# Single mutations in a nanobody against glutamine--fructose-6-phosphate aminotransferase

An arginine on a helix, immediately followed by an aspartate, marked the site studied on glutamine--fructose-6-phosphate aminotransferase [isomerizing] from Bacilli, possibly represented by a single domain. All structures and binding changes were computed, and none was measured in the laboratory.

Target sequence: MQWLQQKPTQHIAVLAILASVAAELNGQSLDFDLVKELGIVANAMEALVDQKDEMEQIARDFFTVTRNAFFIGRGLDYYVCLEGSLKLKEISYIQAEGFAGGELKHGTIALIEEGTPVIALATQEHVNLSIRGNVKEVVARGANPCVISLKGLEDEGDRFVLPAVHPALAPLASVVPLQLIAYYAALHRGCDVDKPRNLAKSVTVE

Starting nanobody: QVQLVESGGGLVQVGGSLRLSCVVSGSIPSEYVMGWYRQAPGKRREMVADIYINGRIDYAGSVKGRFTISRDNAKKTSYLQMNNVKPEDTGVYYCRLNTGFTYWGQGTQVTVSS

Modelled complex:
Amino acid sequence: MQWLQQKPTQHIAVLAILASVAAELNGQSLDFDLVKELGIVANAMEALVDQKDEMEQIARDFFTVTRNAFFIGRGLDYYVCLEGSLKLKEISYIQAEGFAGGELKHGTIALIEEGTPVIALATQEHVNLSIRGNVKEVVARGANPCVISLKGLEDEGDRFVLPAVHPALAPLASVVPLQLIAYYAALHRGCDVDKPRNLAKSVTVE
Amino acid sequence: QVQLVESGGGLVQVGGSLRLSCVVSGSIPSEYVMGWYRQAPGKRREMVADIYINGRIDYAGSVKGRFTISRDNAKKTSYLQMNNVKPEDTGVYYCRLNTGFTYWGQGTQVTVSS
């Protein structure tokens, strides 16, 4: 998966996630060793890339027949959900939207049909019960839930468990599965992951 | 409600051929993926072949060139043609239907003998 790590779009996505983490930490002194924890996250990201077969199976299970998909998360997980939904939309042409868990309004929930995949990120302890409640809410509406949780916060039935990393840096780990799932979803649907059809070269001035 | 019934399993000699069928009954959406998985004793269930809505087909590397998946939409039936079978093809073969949810058949035994 070297292309995922070297493409300018992925570098921009990583920087955007880092900026989101930094914004959450703004005005607070760190209660952990940032350099040490970044090293742990780097190892976790590398290990997650090595689990590509599992990400391909998730794509087979959730993203082969759907026209819509939803990504839900609270706190830092919300920003990762925005990135994941955008990547899925860009390269697989699935109508994918990211939401904060508490923003499941009547209009949004009404778009959930039987079998609609909902990816939920559960990496933040202080909102874990809330995001789990949101998952139950969408399942009651017919959704097919795919919960991706952080080690230590997992429940029975979660589809995938991320390696233990500091929760403030969890976005750097959780974004990796979402990008891989989007990649395989696009491959399974016969899309060109390197030249998305709807992304014209708009930077080419006429 | 949604039920998948496999048939066509049995004993086949090395190098021989066998055709598996899977019939879907019940109410299903117009768009779905059908596939075949298999499980040898003591091993994990593995993907053998998937046929997608747009006609794209994926095969496991171990069966490429020997197995062919096809489908009959009018009959809601999937077929797996197994040619040039090998001892390692022995196992229980499961039909898989994906409609947004995954459904499995009960499985049909395939045994490859010398």
């Amino acid at each position: 998966m070297q292309w995922l790590q070297q493409k300018p779009t992925q570098h921009i996505a990583v920087l955007a996630i880092l900026a989101s983490v930094a914004a959450e930490l703004n005005g607070q002194s760190l209660d952990f060793d940032l350099v040490k924890e970044l090293g742990i996250v780097a190892n976790a990201m590398e290990a997650l890339v090595d689990q590509k077969d599992e990400m391909e199976q998730i794509a087979r299970d959730f993203f082969t027949v759907t026209r819509n998909a939803f990504f839900i998360g609270r706190g830092l997980d919300y920003y990762v959900c925005l990135e994941g939904s955008l990547k899925l939309k860009e390269i697989s042409y699935i109508q994918a939207e990211g939401f904060a868990g508490g923003e499941l309004k009547h209009g949004t929930i009404a778009l959930i049909e039987e079998g609609t995949p909902v990816i939920a990120l559960a990496t933040q302890e202080h909102v874990n019960l809330s995001i789990r409640g949101n998952v139950k809410e969408v399942v009651a509406r017919g959704a097919n839930p795919c919960v991706i949780s952080l080690k230590g916060l997992e429940d029975e039935g979660d589809r995938f468990v991320l390696p233990a990393v500091h929760p403030a840096l969890a976005p750097l780990a959780s974004v990796v599965p979402l990008q891989l799932i989007a990649y395989y979803a696009a491959l399974h649907r016969g899309c060109d992951v390197d030249k998305p059809r709807n992304l014209a070269k708009s930077v080419t001035v006429e | 409600q949604v039920q998948l019934v496999e048939s066509g399993g049995g004993l086949v000699q090395v190098g021989g051929s066998l055709r598996l069928s899977c019939v879907v009954s019940g109410s299903i959406p117009s768009e779905y993926v059908m596939g075949w998985y298999r499980q040898a004793p003591g091993k994990r269930r593995e993907m053998v072949a998937d046929i997608y809505i747009n006609g794209r087909i994926d095969y496991a590397g171990s069966v490429k060139g020997r197995f062919t998946i096809s489908r009959d939409n009018a009959k809601k039936t999937s077929y797996l043609q197994m040619n040039n079978v090998k001892p390692e093809d022995t196992g229980v073969y499961y039909c898989r239907l994906n409609t947004g949810f995954t459904y499995w058949g009960q499985g049909t035994q395939v045994t490859v003998s010398s």

Numbering ran sequentially along each chain, without an antibody scheme. In the starting model, that arginine, target Arg60, formed salt bridges with binder Asp50 and Asp58, while target Asp61 paired with binder Arg96. The binder's CDR2 loop lay against target Thr64, Val65 and His188, and its CDR3 reached target Glu114, Gly115 and Asn144. Each round tested one mutation on the running best, initially the starting nanobody.

## 1. p.Phe101Tyr

The predicted binding verdict on p.Phe101Tyr was that it worsened. In CDR3, Phe101 had rested against target Glu114, Gly115 and Asn144, whereas tyrosine kept only Gly115, suggesting that its hydroxyl disturbed the ring's fit. Binder Asn98 gained a hydrogen bond to target Thr64 but lost one to the Asp61 backbone.

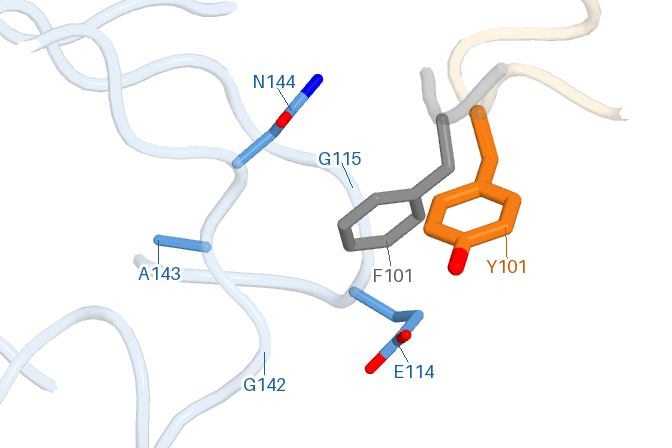
The p.Phe101Tyr site is shown with the old side chain in gray, the new one in orange, and target residues, including Glu114, Gly115 and Asn144, in blue. Throughout, dashed lines are the polar contacts of just the one model drawn; a bond that most other predictions lack is treated as absent in the text.

## 2. p.Phe101Arg

The p.Phe101Arg variant was predicted to be about as able to bind as the running best and was not kept. Arginine traded the ring's packing for a salt bridge with target Glu114, so charge may have compensated for lost nonpolar contact. Elsewhere, binder Arg44 paired with target Glu54, while binder Asp58 lost its pairing with target Arg60.

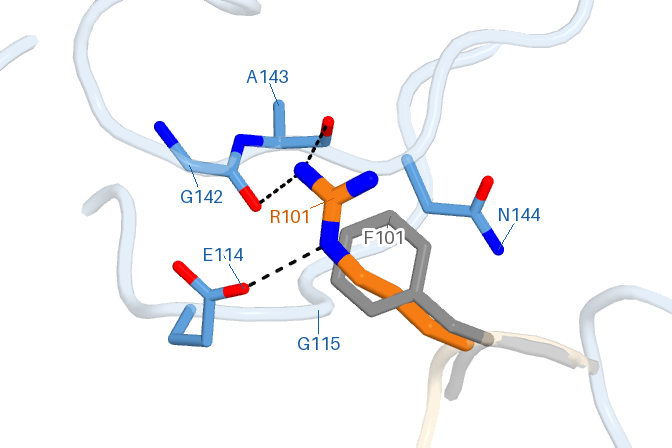
Here p.Phe101Arg appears beside target Glu114, Gly115 and Asn144.

## 3. p.Thr102Asn

The bottom line on p.Thr102Asn was essentially unaffected predicted binding, and threonine stayed. This CDR3 residue had only grazed target Asp61; asparagine lay against it and hydrogen-bonded to its backbone. Losses may have offset that gain, including binder Asn98's bond to the same backbone and binder Ile53's contact with target Val65.

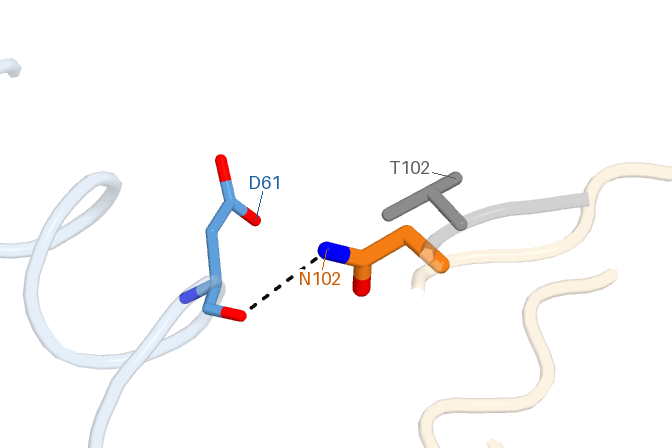
Target Asp61 is drawn with p.Thr102Asn.

## 4. p.Phe101Asn

With p.Phe101Asn, predicted binding worsened sharply. No reliable pose emerged to replace the ring's contacts with target Glu114, Gly115 and Asn144. The variants together suggested that position 101 needed to engage Glu114 through packing or charge, for which a short, neutral amide was poorly suited.

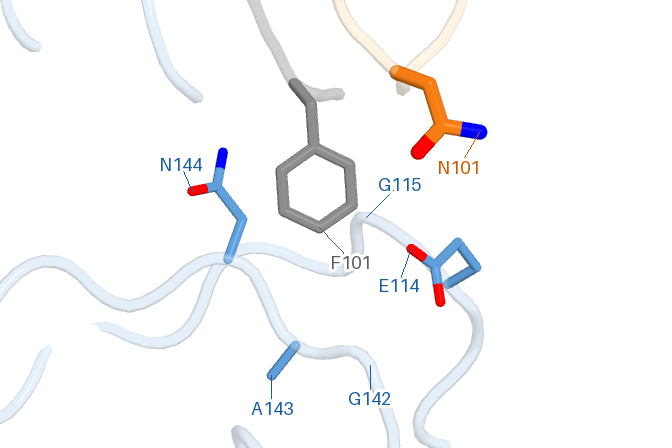
The view shows p.Phe101Asn near target Glu114, Gly115 and Asn144.

## 5. p.Tyr52Lys

The p.Tyr52Lys variant was expected to be far less able to bind. In CDR2, Tyr52 had hydrogen-bonded to target Arg60 and nestled against Thr64 and His188. The variant could not be placed confidently, perhaps because lysine brought a positive charge close to Arg60.

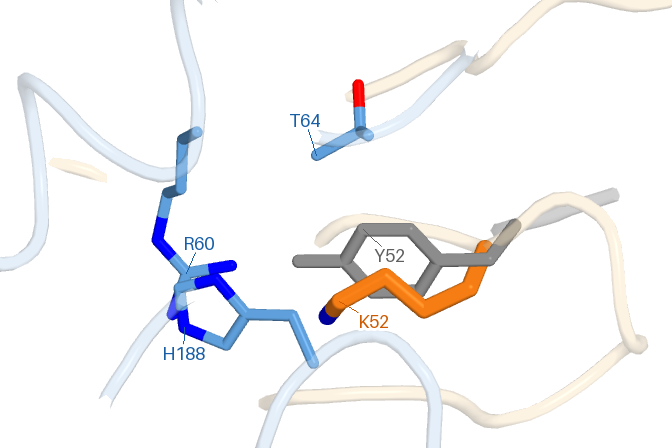
Target Arg60, Thr64 and His188 accompany p.Tyr52Lys.

## 6. p.Asn54Arg

For p.Asn54Arg, the computed result was little change in binding, and the mutation was not kept. CDR2 Asn54 had hydrogen-bonded to the backbone of target Arg189, whereas arginine found no lasting partner. Binder Tyr52 also lost its bond to target Arg60. Neither bond therefore seemed essential.

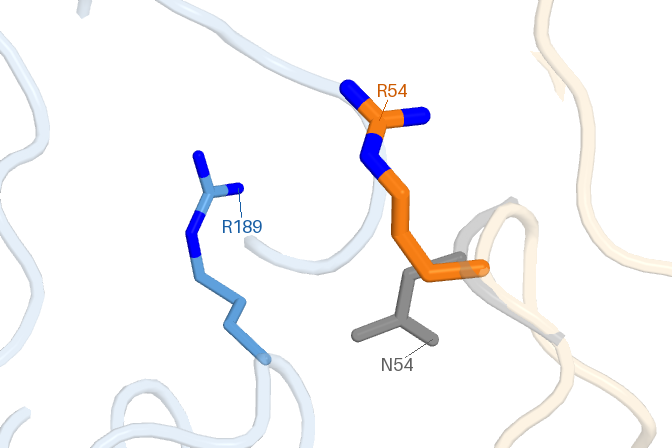
The p.Asn54Arg site is shown with target Arg189.

## 7. p.Gly100Gln

The computed verdict on p.Gly100Gln was much weaker binding. The backbone of CDR3 Gly100 had hydrogen-bonded to target Asn144, and the variant gave no dependable pose. Glycine permits close approach and unusual backbone angles, either of which a side chain might have prevented.

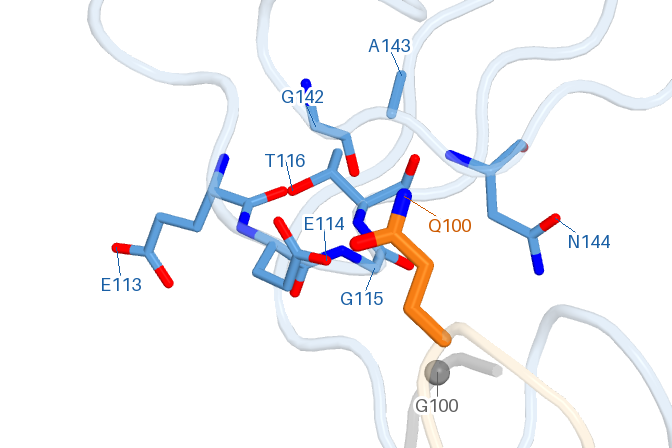
The p.Gly100Gln variant is laid onto the earlier design's pose, near target Glu114, Gly115 and Asn144.

## 8. p.Tyr32Asn

The p.Tyr32Asn variant was predicted to be better able to bind and became the running best. Both side chains at this CDR1 position merely brushed target Val65. Binder Asn98 gained a hydrogen bond to target Thr64, but binder Glu31, Tyr52 and Ile53 lost their respective interactions with target Arg67, Arg60 and Val65. These contacts did not explain the improvement.

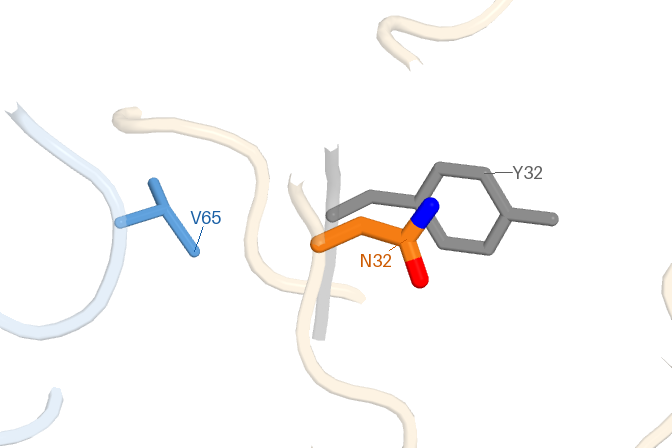
Here p.Tyr32Asn appears beside target Val65.

## 9. p.Gly100Leu

The upshot of p.Gly100Leu was far poorer predicted binding. Leucine retained glycine's backbone bond to target Asn144 and added contact with Thr66 and Gly115, so lost contacts at this position were not the explanation. As with glutamine, a side chain may have crowded or strained the loop.

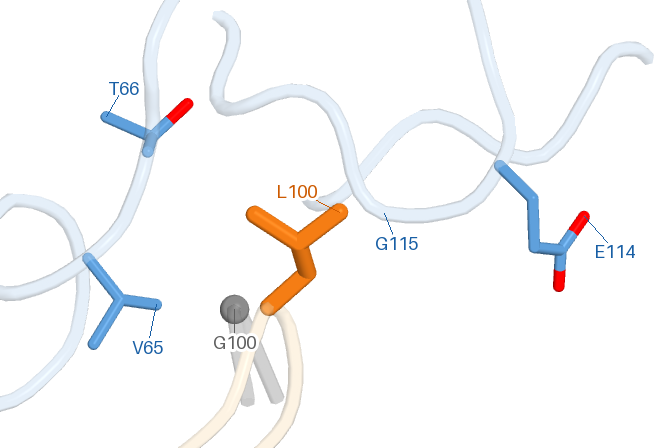
The view shows p.Gly100Leu with target Val65, Thr66, Glu114 and Gly115.

## 10. p.Thr102His

Modelled binding fell steeply with p.Thr102His. Threonine had sat lightly against target Asp61, and the histidine variant had no trustworthy pose. Since asparagine had been tolerated, the ring was possibly too bulky for this spot.

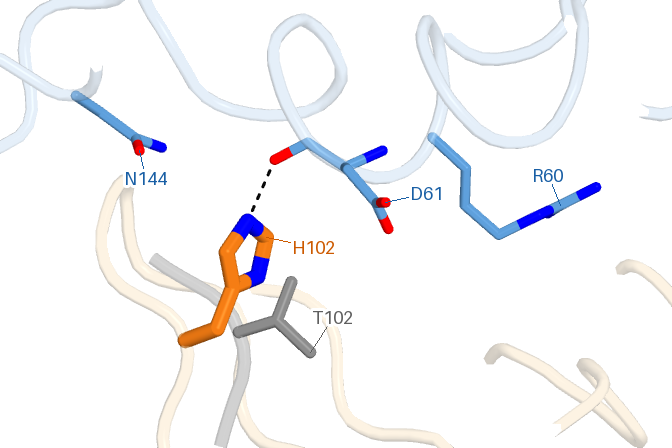
Target Arg60, Asp61 and Asn144 are drawn with p.Thr102His.

## 11. p.Arg96Glu

The p.Arg96Glu variant was expected to be less able to bind. CDR3 Arg96 had formed a salt bridge with target Asp61 and a hydrogen bond to the Arg60 backbone. The nanobody now adopted a different pose, with Glu96 pairing with target Lys136. Repulsion from Asp61 probably disfavored the original arrangement.

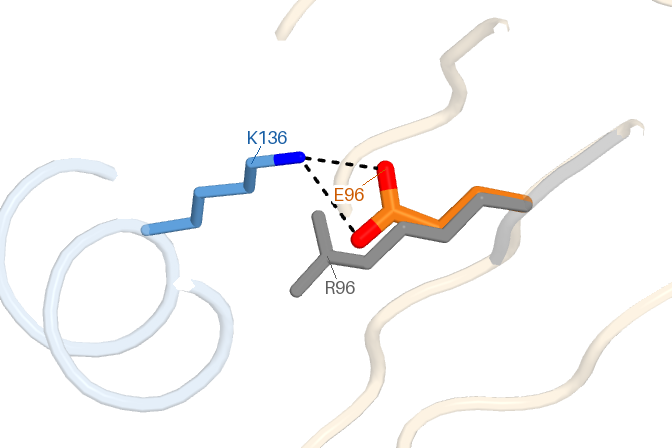
For p.Arg96Glu, the old binder is laid onto the new pose beside target Lys136.

## 12. p.Glu31Trp

For p.Glu31Trp, the bottom line was much poorer predicted binding, with no convincing pose. In the running best, CDR1 Glu31 only skimmed target Val65, so its contacts did not account for the loss. Tryptophan's bulk, or the removal of a negative charge near target Arg67, may have contributed.

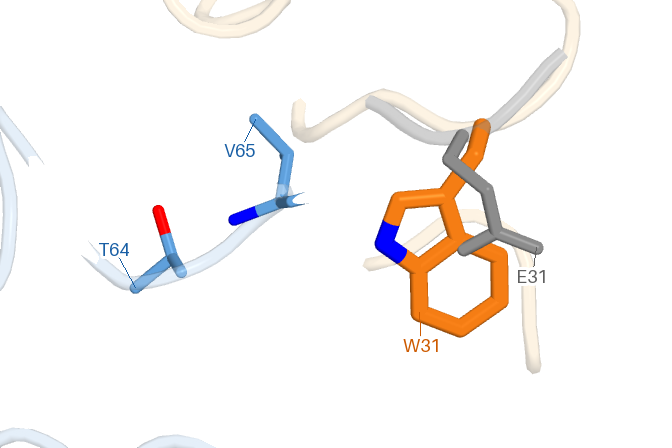
The p.Glu31Trp site is shown with target Thr64 and Val65.

## 13. p.Asn98Ser

The predicted verdict on p.Asn98Ser was a large drop in binding. CDR3 Asn98 had hydrogen-bonded to target Thr64 and the backbones of Arg60 and Asp61. The variant found no reliable placement, plausibly because serine's shorter side chain could not span the network that the amide had served.

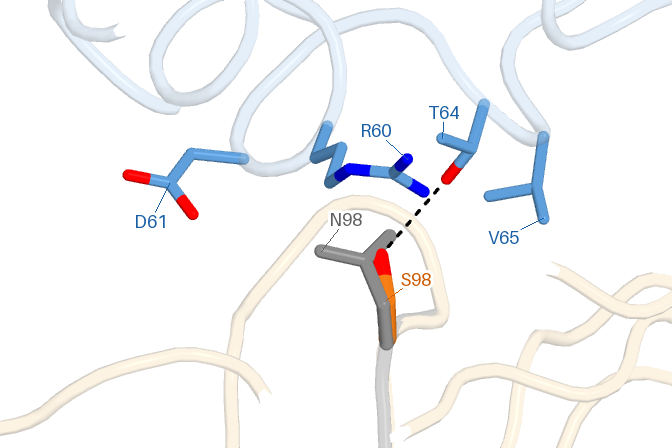
Here p.Asn98Ser appears with target Arg60, Asp61, Thr64 and Val65.

## 14. p.Thr102Val

The p.Thr102Val variant was predicted to bind better and became the running best, retaining Asn32. Valine settled against target Asp61, which threonine had scarcely reached. Replacing a hydroxyl with a methyl apparently improved packing at almost the same size, consistent with room here for asparagine but not histidine.

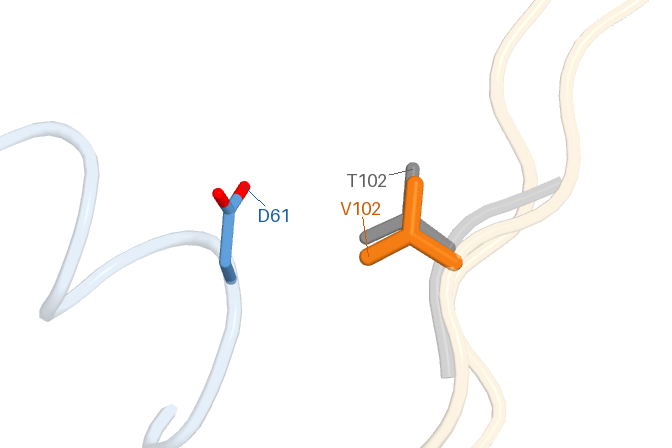
Target Asp61 is drawn with p.Thr102Val.

## 15. p.Tyr52Leu

The result for p.Tyr52Leu was improved predicted binding, and it joined Asn32 and Val102 in the running best. Tyrosine had contacted target Thr64 and hydrogen-bonded to the His188 backbone; leucine packed against both residues. Binder Ile53 and Asn54 regained target Val65 and the Arg189 backbone, respectively, although binder Arg56 lost a bond to the His188 backbone. A smaller hydrophobic residue, without lysine's charge, may have let CDR2 sit more snugly.

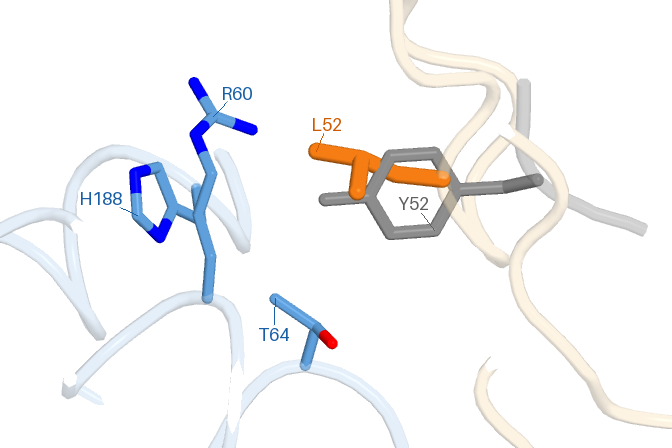
The view shows p.Tyr52Leu near target Arg60, Thr64 and His188.

## 16. p.Arg96Ile

With p.Arg96Ile, computed binding worsened greatly, and no credible pose was found. Isoleucine could supply neither arginine's salt bridge with target Asp61 nor its side-chain hydrogen bonding near Arg60. Together with the glutamate variant, this suggested a need for a long, positively charged side chain.

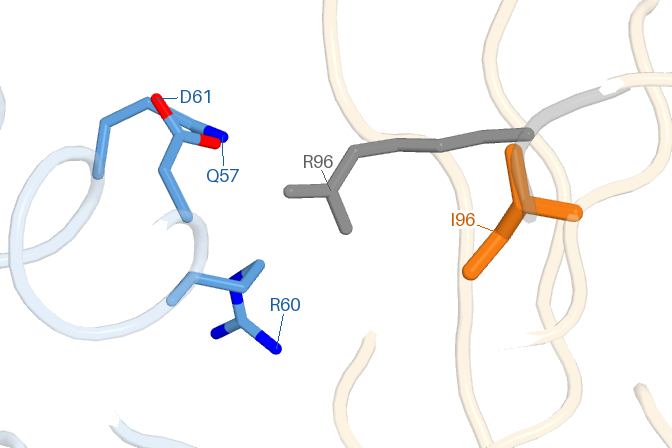
Target Gln57, Arg60 and Asp61 accompany p.Arg96Ile.

## The overall best and the target's preferences

The overall best, p.Tyr32Asn/p.Tyr52Leu/p.Thr102Val, had a confidently modelled interface and was predicted to bind far better than the starting nanobody.

Final sequence: QVQLVESGGGLVQVGGSLRLSCVVSGSIPSENVMGWYRQAPGKRREMVADILINGRIDYAGSVKGRFTISRDNAKKTSYLQMNNVKPEDTGVYYCRLNTGFVYWGQGTQVTVSS

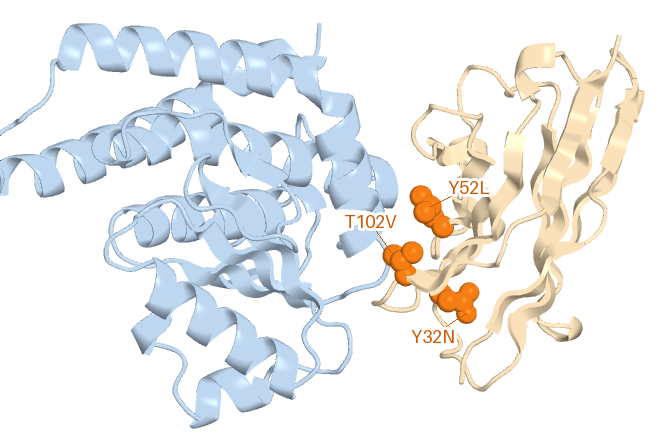
The final complex is shown with the target in pale blue, the binder in pale orange and the mutated side chains as orange spheres.

The predictions favored complementary charges around target Arg60 and Asp61, supplied by binder Asp50, Asp58 and Arg96, with Asn98 hydrogen-bonding to the target backbone. Further out, binder Glu31 and Arg44 paired with target Arg67 and Glu54, and binder Tyr37 bonded to target Gln57. Of these binder positions, only 31, 96 and 98 were tested.

Elsewhere in the binder, the predictions favored glycine at 100, phenylalanine at 101 (with arginine about equal), and compact hydrophobic residues: leucine at 52 against target Thr64 and His188, and valine at 102 against target Asp61. Asparagine was preferred to tyrosine at 32 for unclear reasons, and position 54 tolerated arginine. The predictions argued against lysine at 52, bulky rings at 31 or 102, tyrosine or asparagine at 101, a side chain at 100, shortening Asn98, and removing the positive charge at 96.